# Shaping an antibody interface against a DRBM domain-containing protein

The target is a DRBM domain-containing protein from Bacillaceae, possibly represented here by a single domain. Its binding site spans several strands, a loop and the edge of a helix.

Target sequence: MQTIDIIDRRVSRFMNDYNDEIEMEIIKYPDYYKVVVMICQEEPPFKDFIGIGTDKRSGRRAARKALNDLYLEAYSE

Starting antibody Fv: VH: EVQLVQSGAEVKKPGSSVKVSCKASGYTFTKRLMHWVRQAPGQGLEWIGYIYPGSDYTKYAQKFQGRVTLTSDKSTSTAYMELSSLRSEDTAVYYCARISSNYAGLSVWGQGTTVTVSS VL: DIQMTQSPSSLSASVGDRVTITCRASEHISKRLSWYQQKPGKVPKLLIYNANKLVEGVPSRFSGSGSGTDFTLTISSLQPEDVATYYCQHYNSHIFTFGQGTRLEIK

The two are predicted to dock like this:
């Protein structure tokens, strides 16, 4: 699949339960969704964690997968 | 101590490619973005892109999309920037850089690699 | 990509002067902006992050302000060692664009 066939792209921001701002990029391709999330922190320690999720049918499922991916790296010991 | 050590200077002909390396030490390589920035002689700083070695996810500035490839080798903790179809205006010092846990900006820089493109 | 425009492109000031450099983003970037100092032949040095947070070891005469689209770097009392080029950089929306730079000289 090539990125030149993007149907839609949105970026949103929200605060999570850890008081970190999450930046979420949701990309719709003809046959699947890709979501990329990263932490946008106001205070140290600053982290560079990125979460990625994909799903053939649902942007919501792709977003949840991306958040789970991020959370495993950012908030687990 | 965190260190970013880059490969040596390169002289290239127009139309060729260059691959600059950046060896990281003193931190967990896979848990930090590695940014690439360049500066042409007498010009300002220009962000090229980043790679997240943990997943090899990359993001490029629009200007470089299609000509730059960022890669990493986890076994050697080394990031690479390859720029293709070189032109004289690609003559610049190329830096790798990352943030530290204490600051949200690029506070750790490699020493720079001079790439000269001339016929 | 979000564009960053610095003003002025260059300026000349006397020791002891208050110096102000501005940076404008083409889109709202909250406080996701940093300021760098670069002296000739040196790698850039981070001065301020998140618009107004001073890096440890940076002289207190440096300060930053702003949010949204308009940001300011201030040197309250210019010193000879502050001769350098100053850059802003945003880090919003997965993109990390630098401003074009402001060259600061002593009269």
């Amino acid at each position: 699949m090539q990125t030149i066939d993007i149907i839609d792209r949105r970026v949103s921001r929200f605060m999570n339960d850890y008081n970190d701002e999450i930046e979420m990029e949701i990309i719709k391709y003809p046959d699947y969704y890709k979501v990329v999330v990263m932490i946008c922190q106001e205070e140290p320690p600053f982290k560079d964690f990125i979460g990625i999720g994909t799903d053939k049918r649902s942007g919501r499922r792709a977003a949840r997968k991306a958040l789970n991916d991020l959370y495993l790296e950012a908030y687990s010991e | 101590e965190v260190q970013l050590v880059q490969s040596g200077a390169e002289v290239k002909k127009p139309g060729s490619s260059v691959k600059v390396s950046c060896k990281a030490s003193g931190y967990t390589f896979t848990k930090r973005l590695m940014h690439w920035v360049r500066q042409a002689p007498g010009q300002g700083l220009e962000w090229i892109g980043y790679i997240y070695p943990g997943s090899d996810y990359t993001k490029y500035a629009q200007k470089f999309q299609g000509r730059v490839t960022l890669t990493s080798d986890k076994s050697t903790s080394t990031a690479y920037m390859e720029l293709s179809s070189l032109r004289s205006e690609d003559t610049a010092v190329y830096y790798c850089a990352r943030i530290s846990s204490n600051y949200a900006g690029l506070s750790v820089w490699g020493q720079g690699t001079t790439v000269t493109v001339s016929s | 990509d979000i564009q960053m425009t610095q003003s002025p492109s260059s300026l000349s000031a006397s020791v002891g002067d208050r110096v102000t450099i501005t940076c404008r983003a083409s889109e709202h970037i909250s406080k996701r902006l940093s300021w760098y100092q670069q002296k000739p032949g040196k790698v850039p040095k981070l001065l301020i992050y998140n618009a107004n947070k001073l890096v440890e070891g940076v002289p207190s005469r440096f300060s930053g302000s702003g949010s949204g689209t308009d940001f300011t770097l201030t040197i309250s009392s210019l010193q000879p060692e502050d001769v350098a080029t100053y850059y802003c950089q945003h880090y919003n929306s997965h993109i990390f664009t630098f401003g074009q730079g402001t060259r600061l000289e002593i009269k």

Numbering is sequential along each chain. Antibody residues are marked VH or VL, and unmarked residues belong to the target. All structures, and all judgments of whether binding rises, falls or holds, are computed rather than measured. Each step modifies the parent, the best design so far.

## Heavy-chain contacts around Phe49 and Ile50

Step 1 is VH K31Y + VL Y49L. VH Lys31 rests against Phe49, and the framework residue VL Tyr49 against Phe46. The pair is predicted to impair binding severely. No reliable bound arrangement emerges, so the effects of adding one ring and removing another remain unexplained.

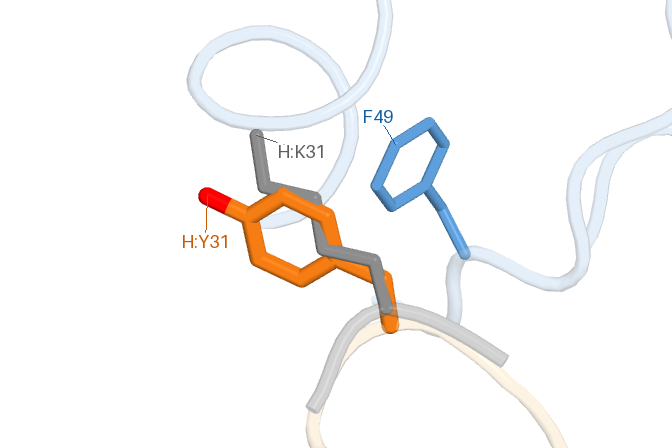
VH K31Y beside Phe49, with the old side chain in gray, the new one in orange and target residues in blue. Dashes in these pictures mark polar contacts in a single prediction; a bond that most other predictions lack is treated as absent in the text.

Step 2 is VH Y57R + VL R32K. VH Tyr57 covers Val36, Ile50 and Ile52, while VL Arg32 pairs with Glu21, touches Cys40 and lies near the like-charged Arg13. With these substitutions, predicted binding is badly compromised. The variant cannot be placed with confidence; a charge may be poorly suited to that aliphatic patch.

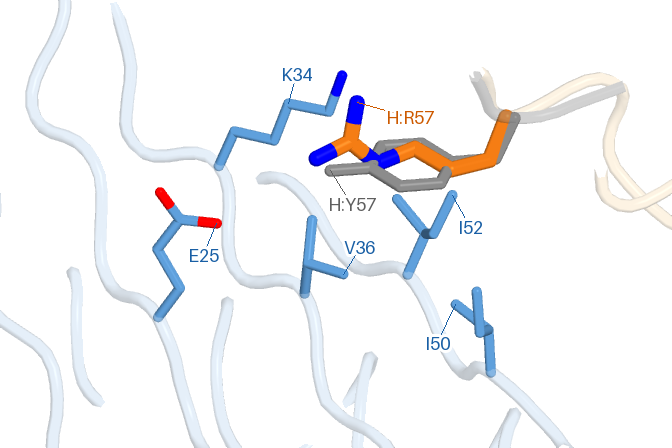
VH Y57R with Val36, Ile50 and Ile52.

Step 3, VH Y57S + VH S101H, changes the same tyrosine and a serine that touches Pro45 and shares a backbone hydrogen bond with Phe46. Judged against the parent, the predicted hold is looser. VH Ser57 reaches only Ile52, and VH His101 keeps the bond but leaves Pro45. Reduced nonpolar packing is a plausible cause.

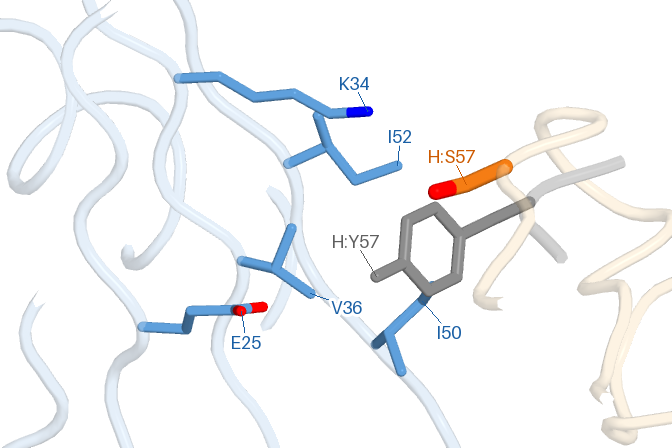
VH Y57S near Val36, Ile50 and Ile52.

Step 4 is VH L33A + VH Y50Q. Both original residues contact Ile50, and VH Leu33 also lies against Asp48, bonding to it through the backbone. This variant is expected to bind far less avidly than the parent. Its placement is uncertain, though lost hydrophobic cover over Ile50 could contribute.

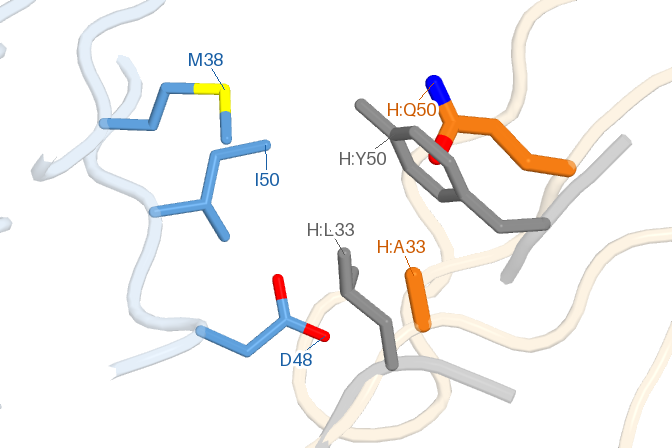
VH L33A + VH Y50Q with Met38, Asp48 and Ile50.

Step 5, VH L33G + VH N102Y, removes that leucine side chain and enlarges a residue that grazes Pro44 and Phe46. The combination is predicted to weaken binding greatly. There is no dependable structure to interpret, but glycine may both leave a gap and loosen the loop.

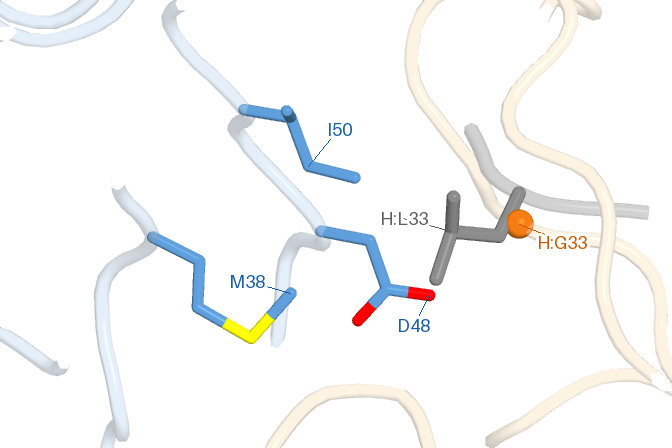
VH L33G with Met38, Asp48 and Ile50.

## The CDR3 loops

Step 6, VL Y91R + VL F96W, alters CDR-L3 residues that have no consistent target contact. If these substitutions were made, binding would be expected to improve, and the variant becomes the parent. VL Arg91 only brushes Gln41, and VL Trp96 makes no lasting contact, so direct interactions do not explain the gain. Added positive charge near an acidic site, or better loop support, might.

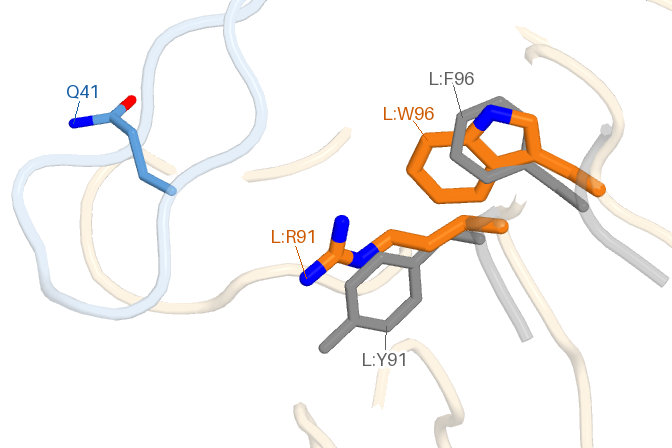
VL Y91R + VL F96W with Gln41.

Step 7 is VH S101T + VH A104G. VH Ser101 meets Pro45 and the Phe46 backbone, while VH Ala104 leans on Phe46. Against the new parent, the modelled grip is looser. VH Thr101 preserves the serine's contacts, but VH Gly104 hardly reaches Phe46, suggesting that the missing methyl group or added flexibility is costly.

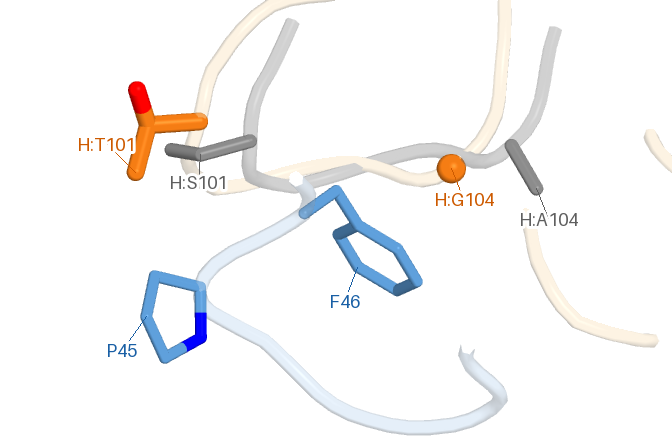
VH S101T + VH A104G beside Pro45 and Phe46.

Step 8 is VH I99V + VL S93M. VH Ile99 contacts Phe46 and Asp48; VL Ser93 hydrogen-bonds to Arg13 and, through its backbone, to Glu23. The variant is expected to bind less avidly than the parent. VL Met93 spreads across Glu23, Val36, Val37 and Met38, but the light-chain bonds to Arg13 disappear and VH Val99 scarcely reaches its partners. The new packing apparently cannot repay these losses.

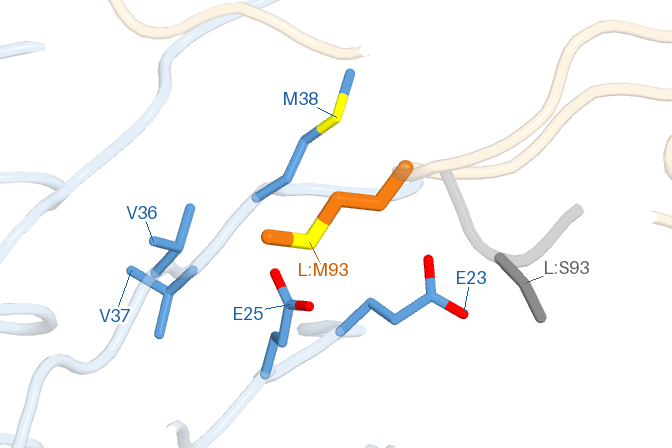
VL S93M near Glu23, Val36, Val37 and Met38, with the parent overlaid on the new pose.

## Around Met38 and Phe46

Step 9 is VH L33I + VH Y50D. VH Leu33 contacts Asp48 and Ile50, while VH Tyr50 only skims Met38 and Ile50 in this parent. The pair is predicted to impair binding sharply. VH Ile33 keeps the leucine's contacts and adds Met38, but VH Asp50 disengages and CDR-L3 loses its bonds to Arg13. A carboxylate near nonpolar side chains may be unfavorable.

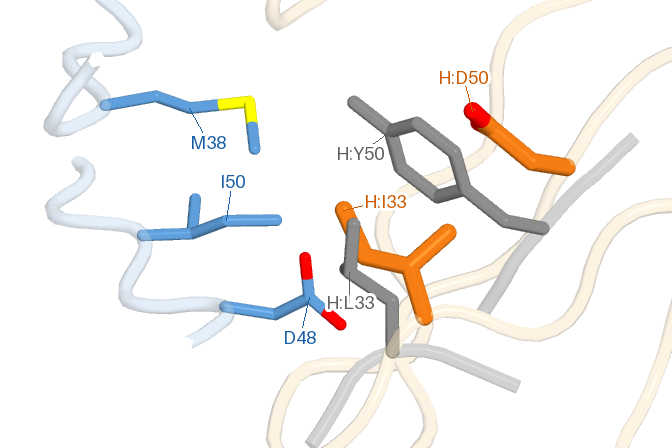
VH L33I + VH Y50D with Met38, Asp48 and Ile50.

Step 10, VH Y50M + VH A104L, replaces the same tyrosine and the alanine against Phe46. With both in place, modelled binding is heavily compromised. VH Met50 grazes Met38 and VH Leu104 still meets Phe46, yet packing on Pro45 and the bonds to Arg13 are lost. The bulkier leucine or the missing ring may shift how the antibody sits.

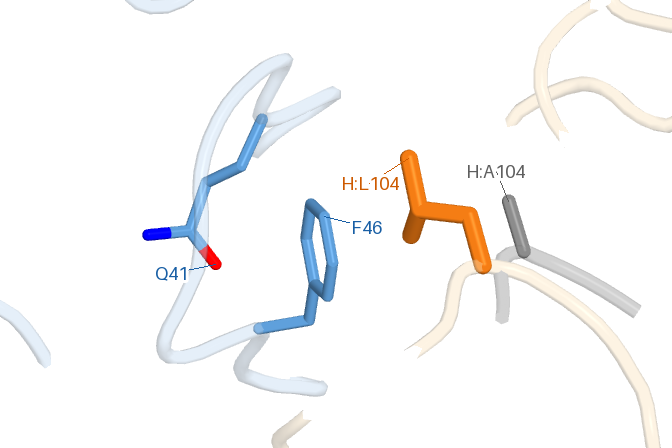
VH A104L near Gln41 and Phe46.

Step 11 is VH I99F + VL Y49D. Both original residues flank Phe46, and VH Ile99 also touches Asp48. Relative to the parent, the predicted hold is weaker. VH Phe99 retains both partners, whereas VL Asp49 almost loses Phe46. Giving up aromatic packing may outweigh the new links from VL Arg32 to Glu42 and VL Arg91 to the Gln41 backbone.

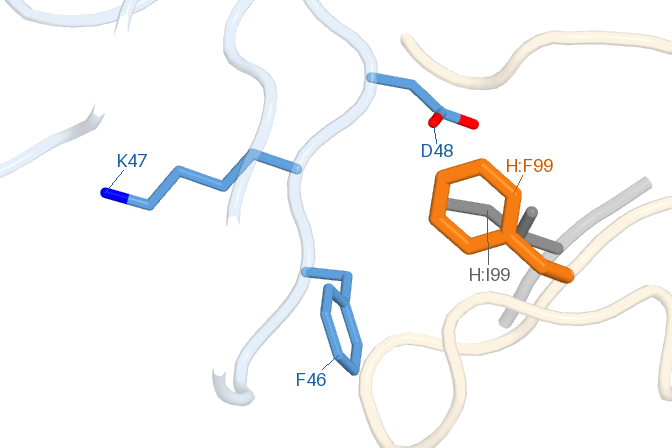
VH I99F with Phe46, Lys47 and Asp48.

## CDR-H2 and neighboring CDR-H1

Step 12 is VH G54R + VH S100T. VH Gly54 has no stable target contact, and VH Ser100 just brushes Phe46. This variant is expected to bind more avidly than the parent, and takes its place. VH Arg54 forms a salt bridge with Asp69, hydrogen-bonds to the Ile50 backbone and lies against Glu73. VH Thr100 remains peripheral, so the arginine is the likelier contributor, although it is not tested alone.

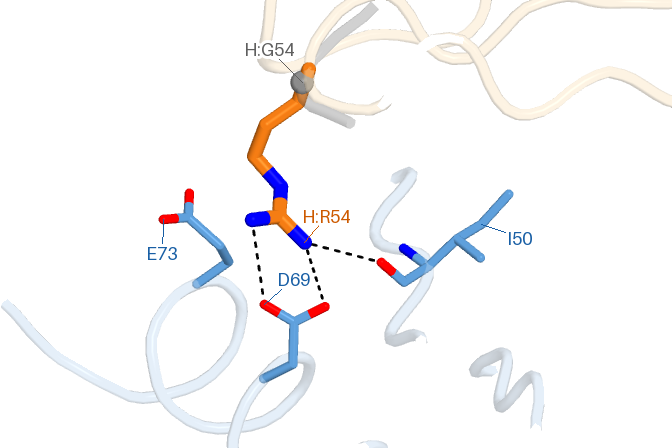
VH G54R with Ile50, Asp69 and Glu73.

Step 13 is VH L33F + VH N102D. VH Leu33 now engages Asp48, and VH Asn102 skims Pro44 and Phe46. The pair is predicted to impair binding. VH Phe33 adds Met38 and Ile50, and VH Asp102 stays marginal, but VH Lys31 and VH Tyr52 lose Phe49. The larger ring may displace its neighbors.

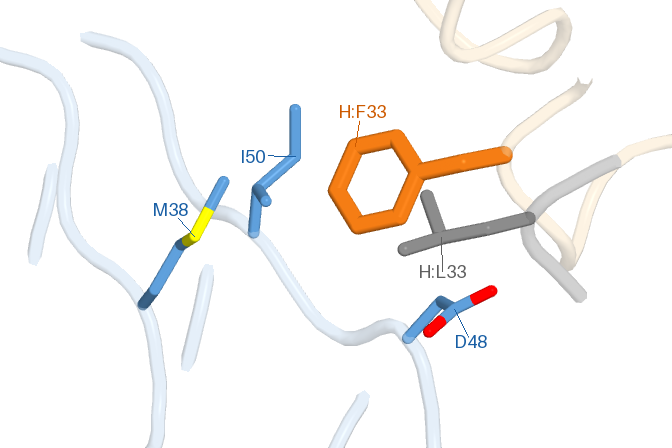
VH L33F with Met38, Asp48 and Ile50.

Step 14, VH L33F + VH A104G, changes the leucine on Asp48 and the alanine on Phe46. Were both made, binding would be expected to suffer. VH Phe33 gains Ile50, but VH Gly104 nearly releases Phe46, VH Lys31 leaves Phe49 and VH Arg32 loses its salt bridge with Asp48. Either substitution could disturb the fit around the target loop.

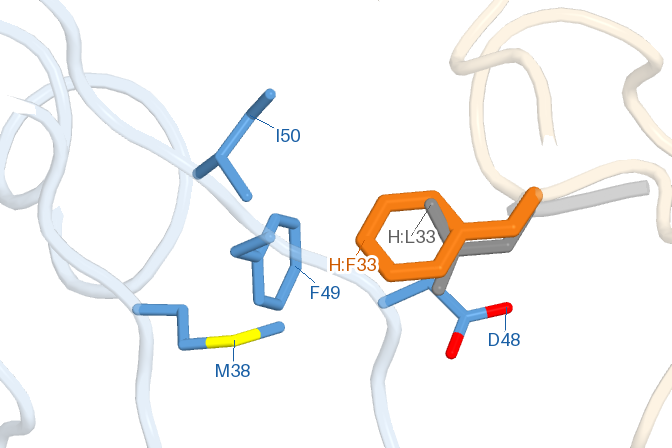
VH L33F near Met38, Asp48, Phe49 and Ile50.

Step 15 is VH Y57I + VH I99A. VH Tyr57 here spans Val36, Met38, Ile50 and Ile52, while VH Ile99 rests on Asp48. Compared with the parent, the computed hold is much looser. VH Ile57 keeps only Ile52, and VH Ala99 hardly meets Asp48. Hydrophobicity without sufficient reach appears inadequate.

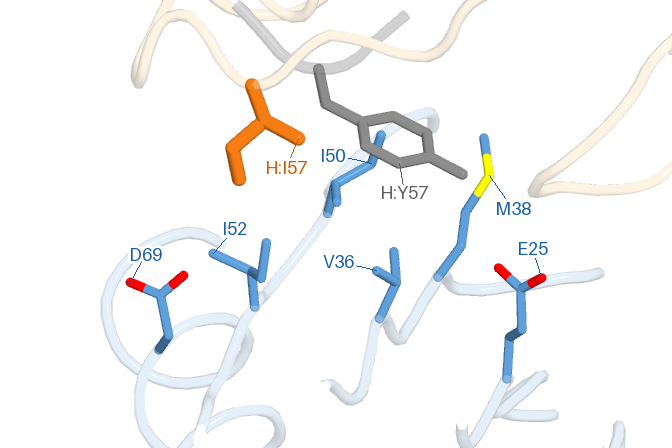
VH Y57I with Val36, Met38, Ile50 and Ile52.

Step 16 is VH K31T + VH Y52F. Both original residues touch Phe49, and VH Tyr52 also meets Ile50. The variant is expected to bind about as avidly as the parent, which is retained. Both replacements preserve these contacts, suggesting that neither the lysine's charge nor the tyrosine's hydroxyl is essential here.

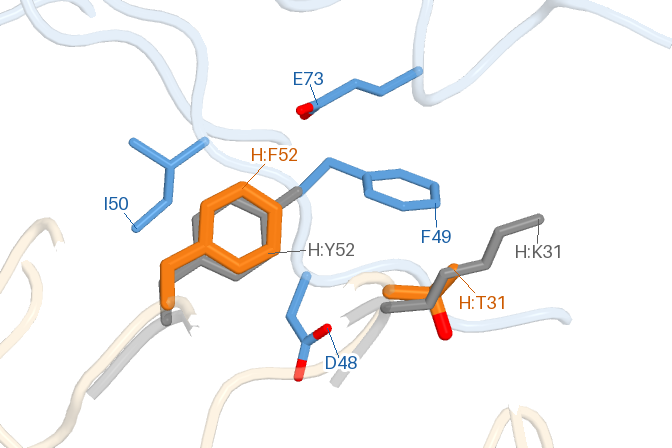
VH K31T + VH Y52F with Asp48, Phe49, Ile50 and Glu73.

Step 17, VH L33F + VH K59I, replaces the leucine on Asp48 and a lysine in light contact with Glu25. The combination is predicted to reduce binding. VH Phe33 reaches Ile50 as VH Tyr50 loses it, and VH Ile59 finds no partner. VH Lys31 leaves Phe49, as in every VH L33F variant, which points to crowding by the ring without proving it.

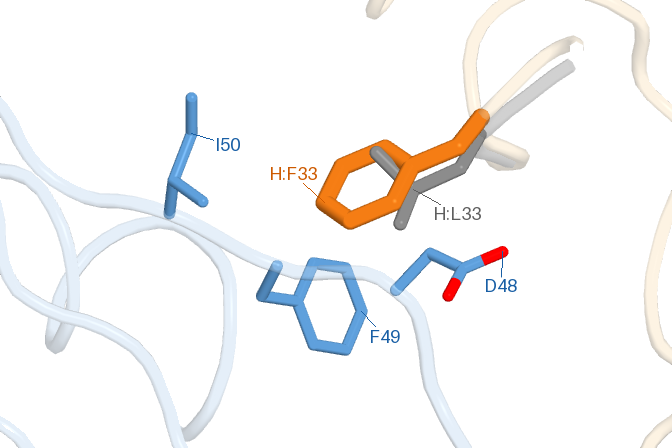
VH L33F beside Asp48, Phe49 and Ile50.

## The whole interface

The best design carries VL Y91R + VL F96W from step 6 and VH G54R + VH S100T from step 12. It is predicted to bind far better than the starting antibody, with moderate confidence in the modelled interface.

Final sequence: VH: EVQLVQSGAEVKKPGSSVKVSCKASGYTFTKRLMHWVRQAPGQGLEWIGYIYPRSDYTKYAQKFQGRVTLTSDKSTSTAYMELSSLRSEDTAVYYCARITSNYAGLSVWGQGTTVTVSS VL: DIQMTQSPSSLSASVGDRVTITCRASEHISKRLSWYQQKPGKVPKLLIYNANKLVEGVPSRFSGSGSGTDFTLTISSLQPEDVATYYCQHRNSHIWTFGQGTRLEIK

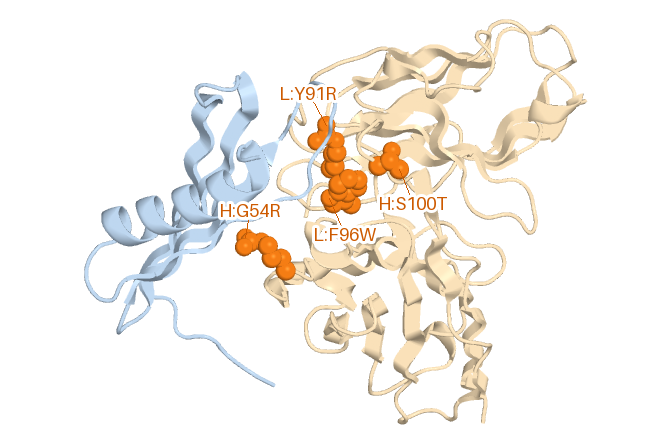
The final complex, with the target in pale blue, the antibody in pale orange and the substituted side chains as orange spheres.

## What this target wants

The predictions favor a closely fitted nonpolar center. A broad aromatic side chain at VH 57 covers Val36, Met38, Ile50 and Ile52, supported by VH Tyr50 and by tyrosine or phenylalanine at VH 52. On the target loop, VL Tyr49 and the small VH Ala104 flank Phe46, VH Ser101 bonds to its backbone, and VH Arg32, VH Leu33 and VH Ile99 surround Asp48.

At the rim, they favor complementary polar groups: VH Arg54 toward Asp69, VL Arg32 toward Glu21 and VL Ser93 toward Arg13. VL Arg91 and VL Trp96 are favored together despite little direct contact.

Because the substitutions come in pairs, warnings about single positions are inferences. The predictions argue against removing the ring at VH 57, shrinking or enlarging VH Leu33 or VH Ala104, trimming VH Ile99, and placing aspartate at VH 50 or VL 49. They also discourage gaining new packing at the cost of established contacts nearby.